Side-chain variants of an antibody Fv directed at a phage transcriptional repressor

The target, a phage transcriptional repressor, has the sequence: MALYSETEKTNIAENIKLTRLSSGETLEQFAKRFGVSKAVVCNWEHKRNAPKLPTMLKIADLAGVSVIDLLNKKIEV

The starting Fv has the sequence: VH: EVQLVQSGAEVKKPGSSVKVSCKASGGSIRKYEVSWVRQAPGQGLEWMGAIIPVLDFTNYAQKFQGRVTITADESTSTAYMELSSLRSEDTAVYYCARNGSTSTALDYWGQGTLVTVSS VL: NFMLTQPHSVSESPGKTVTISCTRSSGSIRGKFIQWYQQRPGSAPTTVIYEASKRPSGVPDRFSGSIDSSSNSASLTISGLKTEDEADYYCQSSDTLKLITVFGGGTKLTVL

Predicted starting complex, target first:
């Protein structure tokens, strides 16, 4: 299981929210992409937990960035 | 800036193993992808596999699956590639490479480690 | 699982323009991370184009990259060729879902 720093957790949460909002999607619409509930997406965006690696890879692909970018910087979507 | 320094050249016999190290200075490996890429004499670049330490993730090219092991030691900022069951066609320069801070490109390359496999 | 195919060699005169192709064997190249590397003899590769068309700092603007979705290929274009551009050039792409990386076979550029 990956152990993220506080900075990495913040980057993940903010970048997930940026990706969803840039797609014009609600929490429910975005959650459907990954087979999870909207509550799970809400938890990601509020730093309560982070997606597992396969989901992280799908989010990165959707955003047009590397999975490393999700962790390390504010992405441009 | 980030520099990757690899261990020295090695001469190996068929059937043995080699472990090449790649130490990063001026930067971390934890948050980045470290790839291993080899180049046989007169040949092109061939990706062998990569590690992303923060994700606890490794992946290998299908050709090397079962023969290659890539590891990292974050405390020393060092990645390792071990290739087993060596054959003469494994004679190559072995590079480690790390992606750039702002790109998916492999922007930082080690100097290369020549591994010669001869009987 | 895809391959990237490049011509084995290309040549052109100083001051002219050359284009090196990189064709993806399966799956669409559209929207993919395509990198181009220059390798001079005895040296490690260096990045000349990343993310299909972006130039790293220090790379001259005569280097450009593009994607052609209809031929499922990427191209590296070098205008105003100089003798120092003589090198091997590799394209590279990754499968971001599987985290695998593929290099093209490489192209030797000769500047005559």
């Amino acid at each position: 299981m990956a152990l993220y720093s506080e900075t990495e957790k913040t980057n993940i949460a903010e970048n997930i929210k940026l990706t969803r909002l840039s797609s014009g999607e609600t929490l429910e619409q975005f959650a459907k992409r990954f087979g999870v509930s909207k509550a799970v997406v809400c938890n990601w965006e509020h730093k309560r937990n982070a997606p597992k690696l396969p989901t992280m890879l799908k989010i990165a692909d959707l955003a047009g960035v590397s999975v490393i970018d999700l962790l390390n910087k504010k992405i441009e979507v | 800036e980030v520099q990757l320094v690899q261990s020295g050249a090695e001469v190996k016999k068929p059937g043995s193993s080699v472990k090449v190290s790649c130490k990063a200075s001026g930067g971390s490996i934890r948050k980045y992808e470290v790839s291993w890429v080899r180049q046989a004499p007169g040949q092109g670049l061939e990706w062998m596999g990569a590690i992303i330490p923060v994700l606890d993730f490794t992946n290998y090219a299908q050709k090397f699956q079962g023969r290659v092991t890539i590891t990292a030691d974050e405390s020393t900022s060092t990645a390792y590639m071990e290739l087993s069951s060596l054959r003469s066609e494994d004679t190559a320069v072995y590079y480690c490479a790390r992606n750039g801070s702002t790109s998916t490109a492999l922007d930082y390359w080690g100097q290369g480690t020549l591994v010669t496999v001869s009987s | 699982n895809f391959m990237l195919t490049q011509p084995h060699s290309v040549s052109e005169s100083p001051g002219k323009t050359v284009t090196i192709s990189c064709t993806r064997s399966s799956g669409s190249i559209r929207g993919k991370f395509i990198q181009w590397y220059q390798q001079r003899p005895g040296s490690a590769p260096t990045t000349v184009i990343y993310e299909a068309s972006k130039r790293p700092s220090g790379v001259p603007d005569r280097f450009s990259g593009s994607i052609d979705s209809s031929s499922n290929s990427a191209s590296l274009t070098i205008s105003g060729l100089k003798t120092e551009d003589e090198a091997d050039y590799y394209c590279q792409s990754s499968d971001t879902l599987k985290l695998i990386t593929v290099f093209g076979g490489g192209t030797k550029l000769t500047v005559l």

Binder residues carry the prefix H: or L: for the heavy or light chain, and target residues carry none. Numbering is sequential along each chain. Every structure and every effect on binding is computed by a predictive model, and none is measured.

The site comprises helical residues from L53 to N72, the intervening G64–S66 loop, K73, and an N-terminal stretch from L3 to E8. In the starting complex, CDR-H2 covers a hydrophobic patch of Y4, L53, V67, I68 and L71. CDR-H1 meets L3, E8 and N72, CDR-H3 reaches K73, and the light chain lies along L57, D61 and the loop. Each candidate is made from, and compared with, the best design so far, termed the parent sequence.

1. In the presence of H:F57Y, predicted binding appears essentially unaffected. Either ring rests against L53 from CDR-H2, and the added hydroxyl finds no steady partner on the target. The parent sequence keeps phenylalanine.

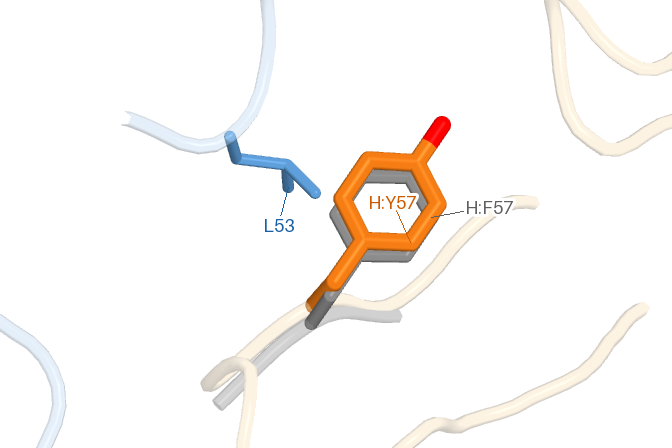
H:F57Y beside L53, with the old side chain in gray, the new one in orange and the target in blue. In every panel, a dashed line is a polar contact in that particular model; some don't hold up in repeat predictions, and the text doesn't count them.

2. The edit L:T96R seems, in the model, to help binding greatly. Threonine at this CDR-L3 position hydrogen-bonds to D61, whereas arginine forms a salt bridge with it and also lies against G64. A long cationic side chain plausibly suits an acidic residue near the end of a helix. This candidate becomes the parent sequence.

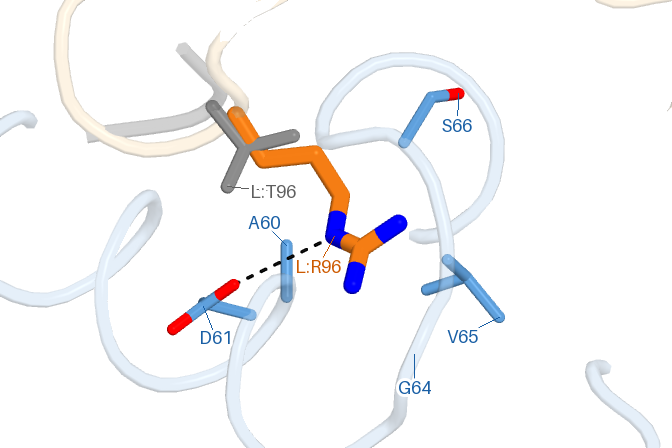
L:T96R with target residues D61, G64 and their neighbours.

3. L:F33V leaves the Fv a weaker predicted binder. The CDR-L1 phenylalanine covers V65 and S66, while valine, probably too short to reach them, holds no lasting contact. Contacts gained from H:K31 to E8 and from the H:T102 backbone to K73 do not compensate, and the edit is dropped.

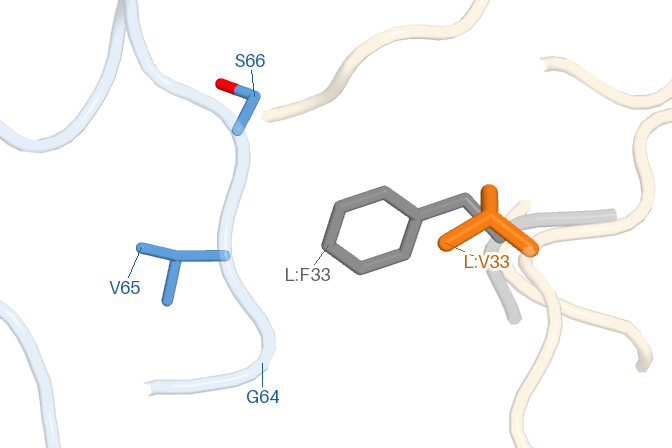
L:F33V beside target residues G64, V65 and S66.

4. For H:Y32G with L:L97Y, the computed outcome is strongly negative for binding. In CDR-H1, H:Y32 only grazes I68 and N72, and glycine grazes I68 alone. In CDR-L3, L:L97 fits against L57, K58 and D61, of which tyrosine retains just K58. H:S103 gains contacts with I68 and D69. Poorer light-chain packing or a loosened CDR-H1 could be responsible, and neither edit is kept.

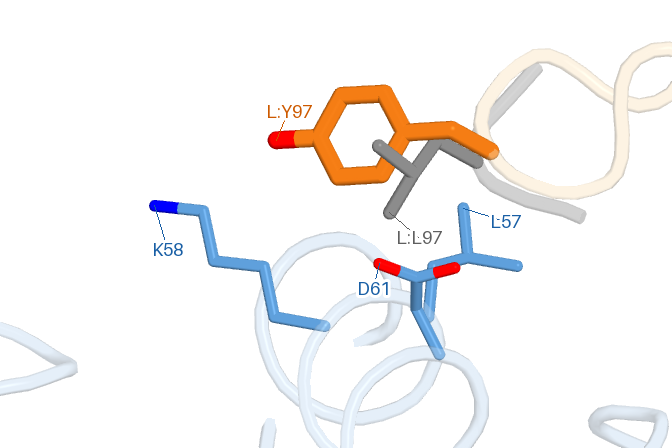
L:L97Y with target residues L57, K58 and D61.

5. With H:I52L present, modelled binding appears sharply diminished. The CDR-H2 isoleucine sits against I68, but the leucine variant cannot be placed reliably on the target, so its contacts are unknown. The β-branched shape may matter here, and isoleucine stays.

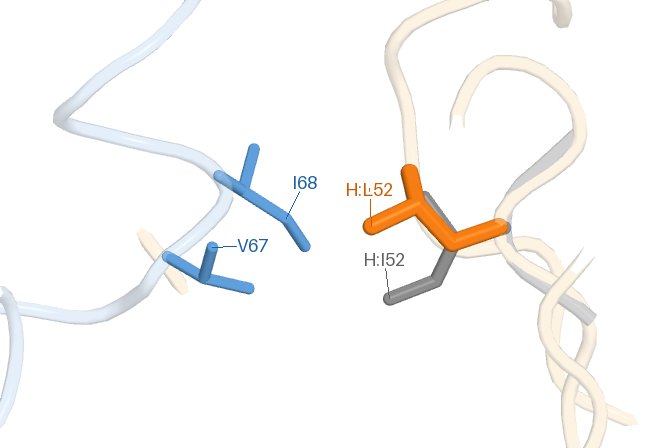
H:I52L near target residues V67 and I68.

6. Together, L:F33T and L:R96K seem to hurt predicted binding severely. Phenylalanine's packing with V65 and S66 disappears, as does arginine's hold on D61 and G64, and neither replacement engages the target steadily. H:V54 also leaves L71. Lysine thus preserves the charge without the salt bridge, although the loss cannot be assigned to it alone. Both edits are discarded.

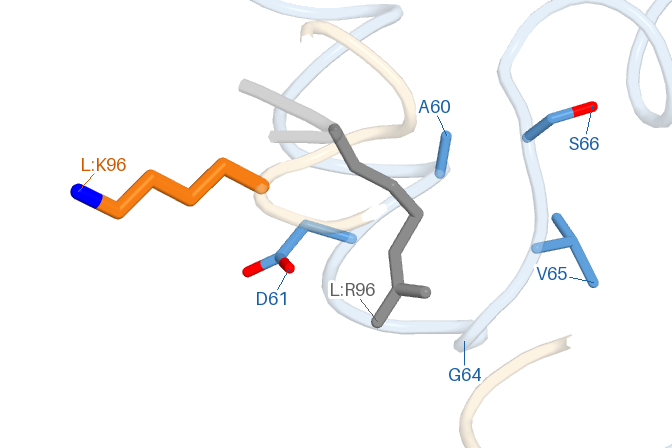
L:R96K with target residues D61, G64 and their neighbours.

7. H:K31N makes the Fv a stronger binder in the model. Both CDR-H1 residues lie against N72 and hydrogen-bond to it through the backbone, but asparagine adds a side-chain hydrogen bond. This pairing of amides probably explains the gain, which comes despite H:V54 losing touch with L71. The edit enters the parent sequence.

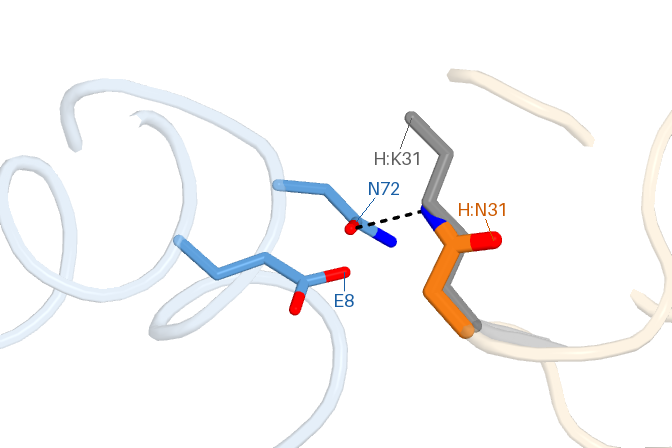
H:K31N with target residues E8 and N72.

8. Computed against the parent sequence, L:R96Y is negative for binding. Tyrosine settles on S66, giving up the D61 salt bridge and the contact with G64. L:L97 loses K58 and L:L99 loses L57, although H:F57 gains L57. Neutral aromatic bulk seems a poor substitute for the charge pair, and arginine remains.

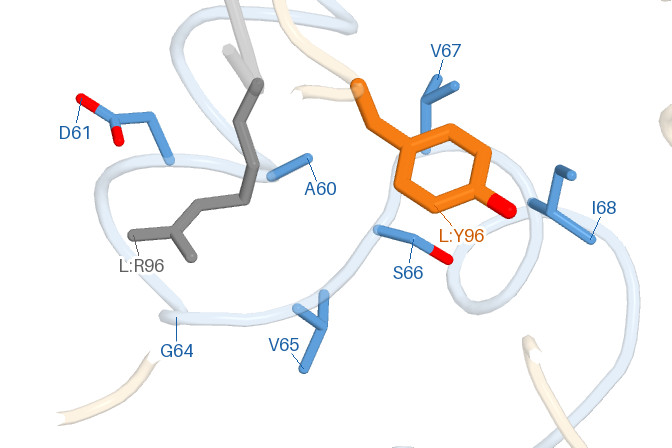
L:R96Y with target residues including D61, G64 and S66.

9. In the presence of H:F57A and H:S103G, predicted binding appears enhanced. Alanine still touches L53. In CDR-H3, serine has no stable target contact, whereas the glycine backbone hydrogen-bonds to S66 and D69, perhaps because the loop can approach more closely. H:E33 gains I68, while L:F33 loses V65. Neither edit is tested alone, and both pass into the parent sequence.

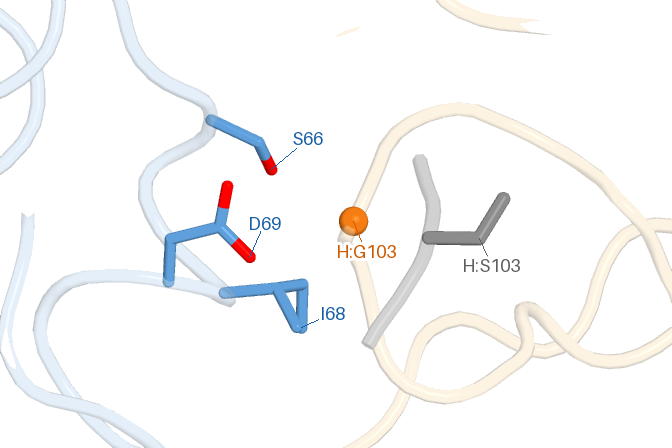
H:S103G with target residues S66, I68 and D69, the old binder superimposed on the new pose.

10. The reversion H:N31K seems to hurt modelled binding. Lysine keeps the backbone bond to N72 and leans against that residue, but the side-chain hydrogen bond is gone, and L:L97 loses L57. This agrees with candidate 7, and asparagine is retained.

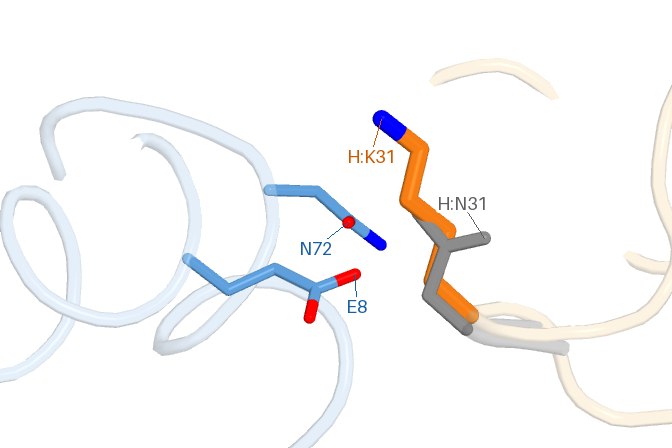
H:N31K with target residues E8 and N72.

11. H:R30Q is expected to leave the Fv a weaker binder. The CDR-H1 arginine forms a salt bridge with E8 and a hydrogen bond to the L3 backbone. Glutamine sustains neither, presumably because it is shorter and uncharged, and it is not adopted.

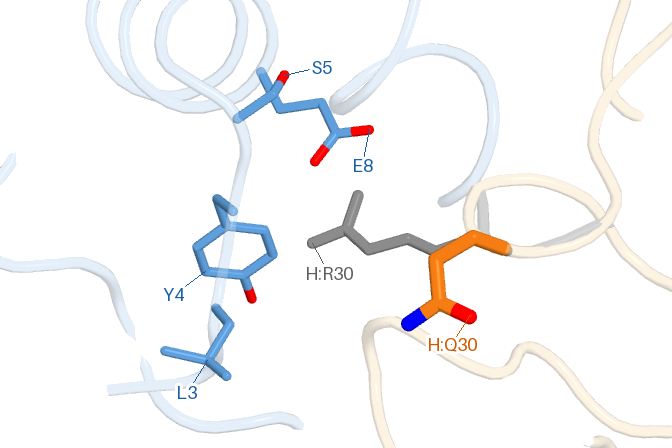
H:R30Q with target residues L3, Y4, S5 and E8.

12. For H:N99E with H:S101L, both in CDR-H3, the computed outcome is strongly negative. Glutamate presses on I68, which asparagine only brushes, and leucine loses serine's marginal contact with D69 and K73. H:G103 loses its bond to D69 and H:E33 leaves I68, although H:V54 gains L71 and L:R96 bonds to the V65 backbone. A carboxylate against a hydrophobic residue may be costly, but the edits are not separated. Both are rejected.

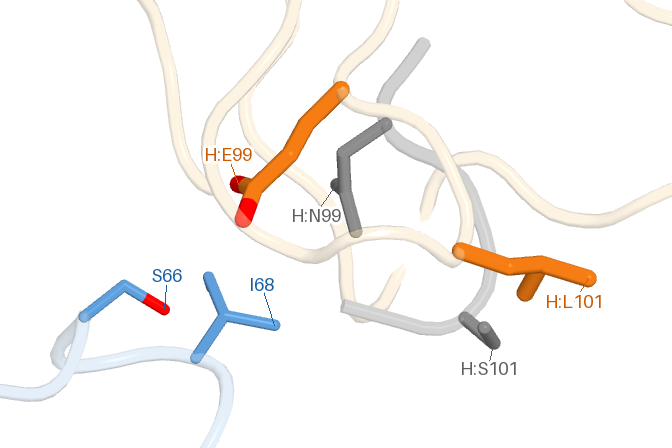
H:N99E and H:S101L with target residues S66 and I68.

13. With H:G103A present, predicted binding appears diminished. Alanine touches I68 but forfeits the backbone hydrogen bonds to S66 and D69, while H:E33 loses I68 and L:L97 loses L57. Even a methyl group seems to disturb the loop's approach, so glycine stays.

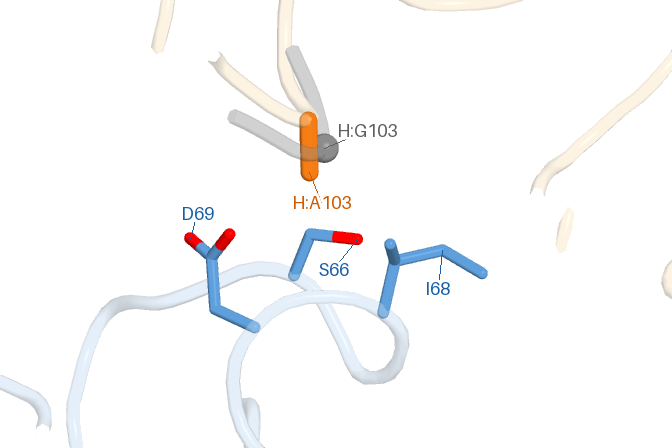
H:G103A with target residues S66, I68 and D69.

14. L:L99W seems not to matter for modelled binding. The CDR-L3 leucine contacts L57, and tryptophan extends to L53 as well, while L:R96 adds packing against D61. However, H:L55 loses L53 and V67, and H:A57 loses L53. The larger ring appears to trade heavy-chain contacts for its own, and the parent sequence is unchanged.

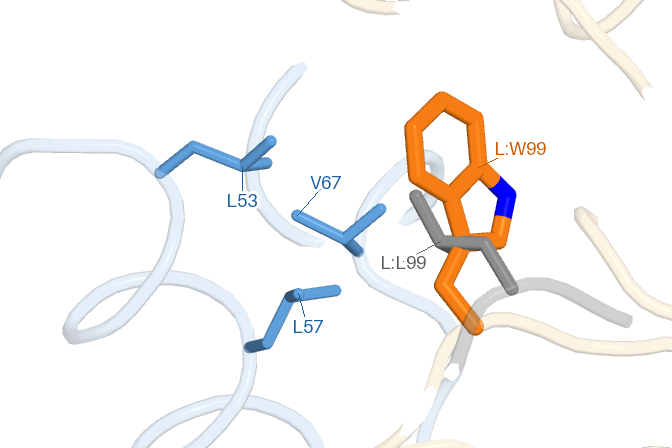
L:L99W with target residues L53, L57 and V67.

15. H:R30F yields a weaker predicted binder. Phenylalanine cannot reproduce arginine's polar bonds to E8 and L3 and finds no steady contact of its own, so size alone seems insufficient. L:F33 regains V65, but the edit is dropped.

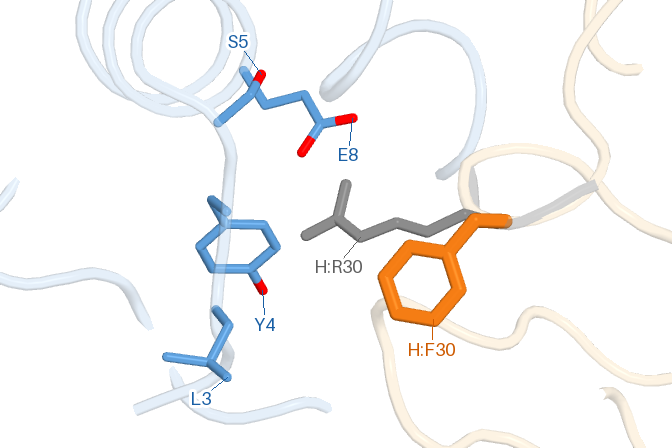
H:R30F with target residues L3, Y4, S5 and E8.

16. Computed against the parent sequence, H:N99L with L:R96T is strongly negative for binding. Leucine loses asparagine's faint contact with I68. Threonine merely skims L57 and D61, where arginine pairs with D61 and covers G64 and V65. H:E33 loses I68 and H:G103 its bond to D69, while H:V54 gains L71. Candidate 2 suggests that removing arginine contributes, but the share of H:N99L is unknown. Neither edit is kept.

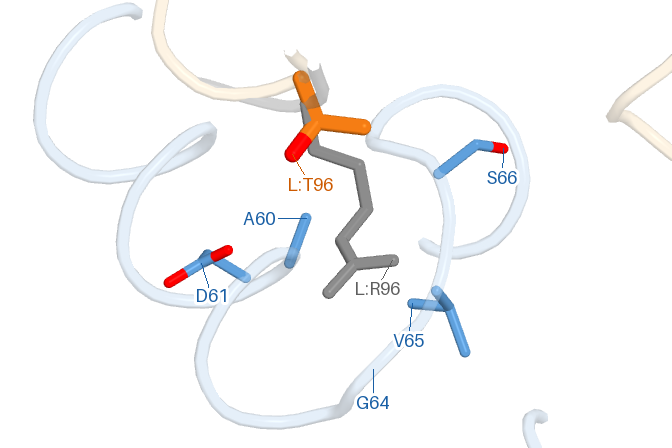
L:R96T with target residues including D61, G64 and V65.

17. In the presence of H:R30G, modelled binding appears diminished. The links to E8 and the L3 backbone vanish, as they do with glutamine and phenylalanine. That such different replacements all fall short points to arginine's charge and reach, and arginine is retained.

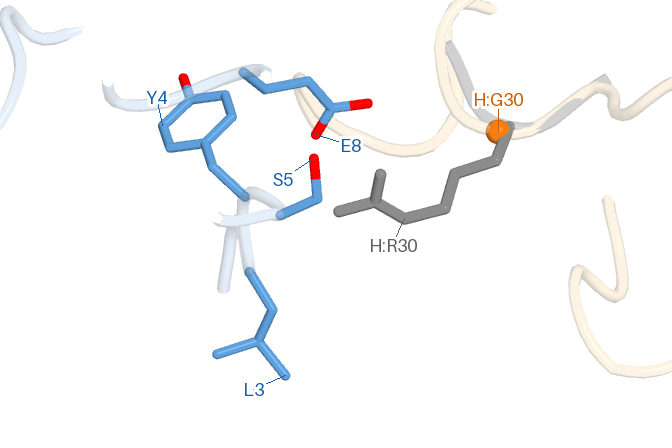
H:R30G with target residues L3, Y4, S5 and E8.

18. H:E33A seems to hurt predicted binding. Glutamate and alanine both contact I68 from CDR-H1, and the only other change is that L:L97 loses L57. The contacts do not clearly explain the result, and glutamate stays.

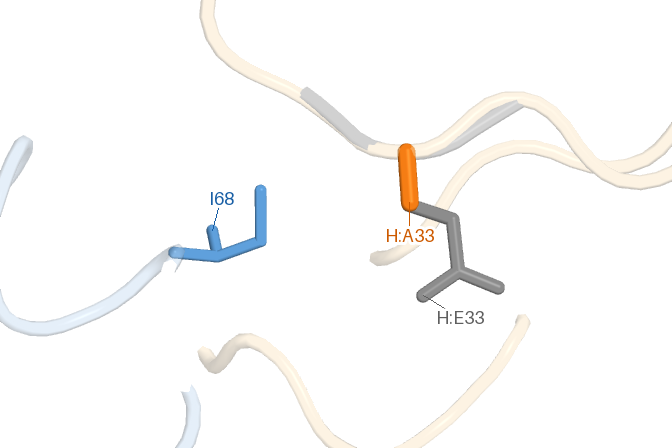
H:E33A beside target residue I68.

The best design overall is candidate 9, which carries L:T96R, H:K31N, H:F57A and H:S103G. Its interface is modelled with confidence, and its predicted binding is far better than that of the starting Fv.

Its sequence is: VH: EVQLVQSGAEVKKPGSSVKVSCKASGGSIRNYEVSWVRQAPGQGLEWMGAIIPVLDATNYAQKFQGRVTITADESTSTAYMELSSLRSEDTAVYYCARNGSTGTALDYWGQGTLVTVSS VL: NFMLTQPHSVSESPGKTVTISCTRSSGSIRGKFIQWYQQRPGSAPTTVIYEASKRPSGVPDRFSGSIDSSSNSASLTISGLKTEDEADYYCQSSDRLKLITVFGGGTKLTVL

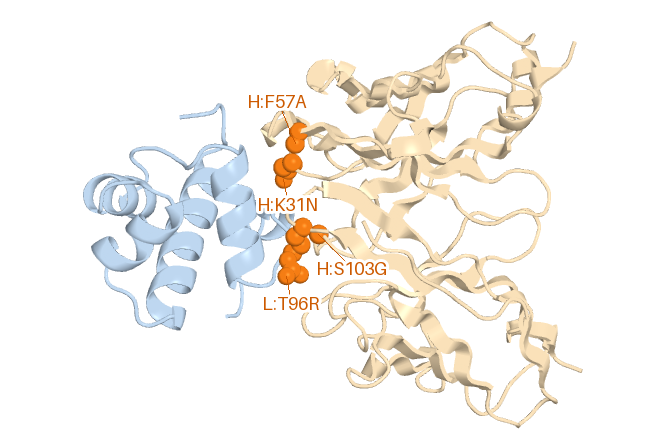
The whole final complex, with the target in pale blue, the binder in pale orange and side chains that differ from the start as orange spheres.

Against this target, the predictions favor specific polar contacts around a hydrophobic centre. Arginine is preferred at L:96 and H:30, where it pairs with D61 and E8 respectively. Asparagine at H:31 matches N72, and glycine at H:103 appears to let the backbone bond to S66 and D69. The centre is covered by H:I52 and H:E33 on I68, by H:V54 and H:L55 around Y4, and by L:L97 and L:L99 on L57. Beside the target's loop, phenylalanine is preferred to valine at L:33.

H:57 and L:99 appear more tolerant, although added bulk brings no predicted gain at either. The predictions argue against replacing either arginine, giving H:103 a side chain, shortening H:E33 or L:F33, or even exchanging H:I52 for its isomer. Edits at H:32, H:99, H:101 and L:97 fare poorly but occur only in pairs, so their individual requirements remain open. L:E51 in CDR-L2 lies close to the like-charged D69, a possible repulsion that no candidate tests.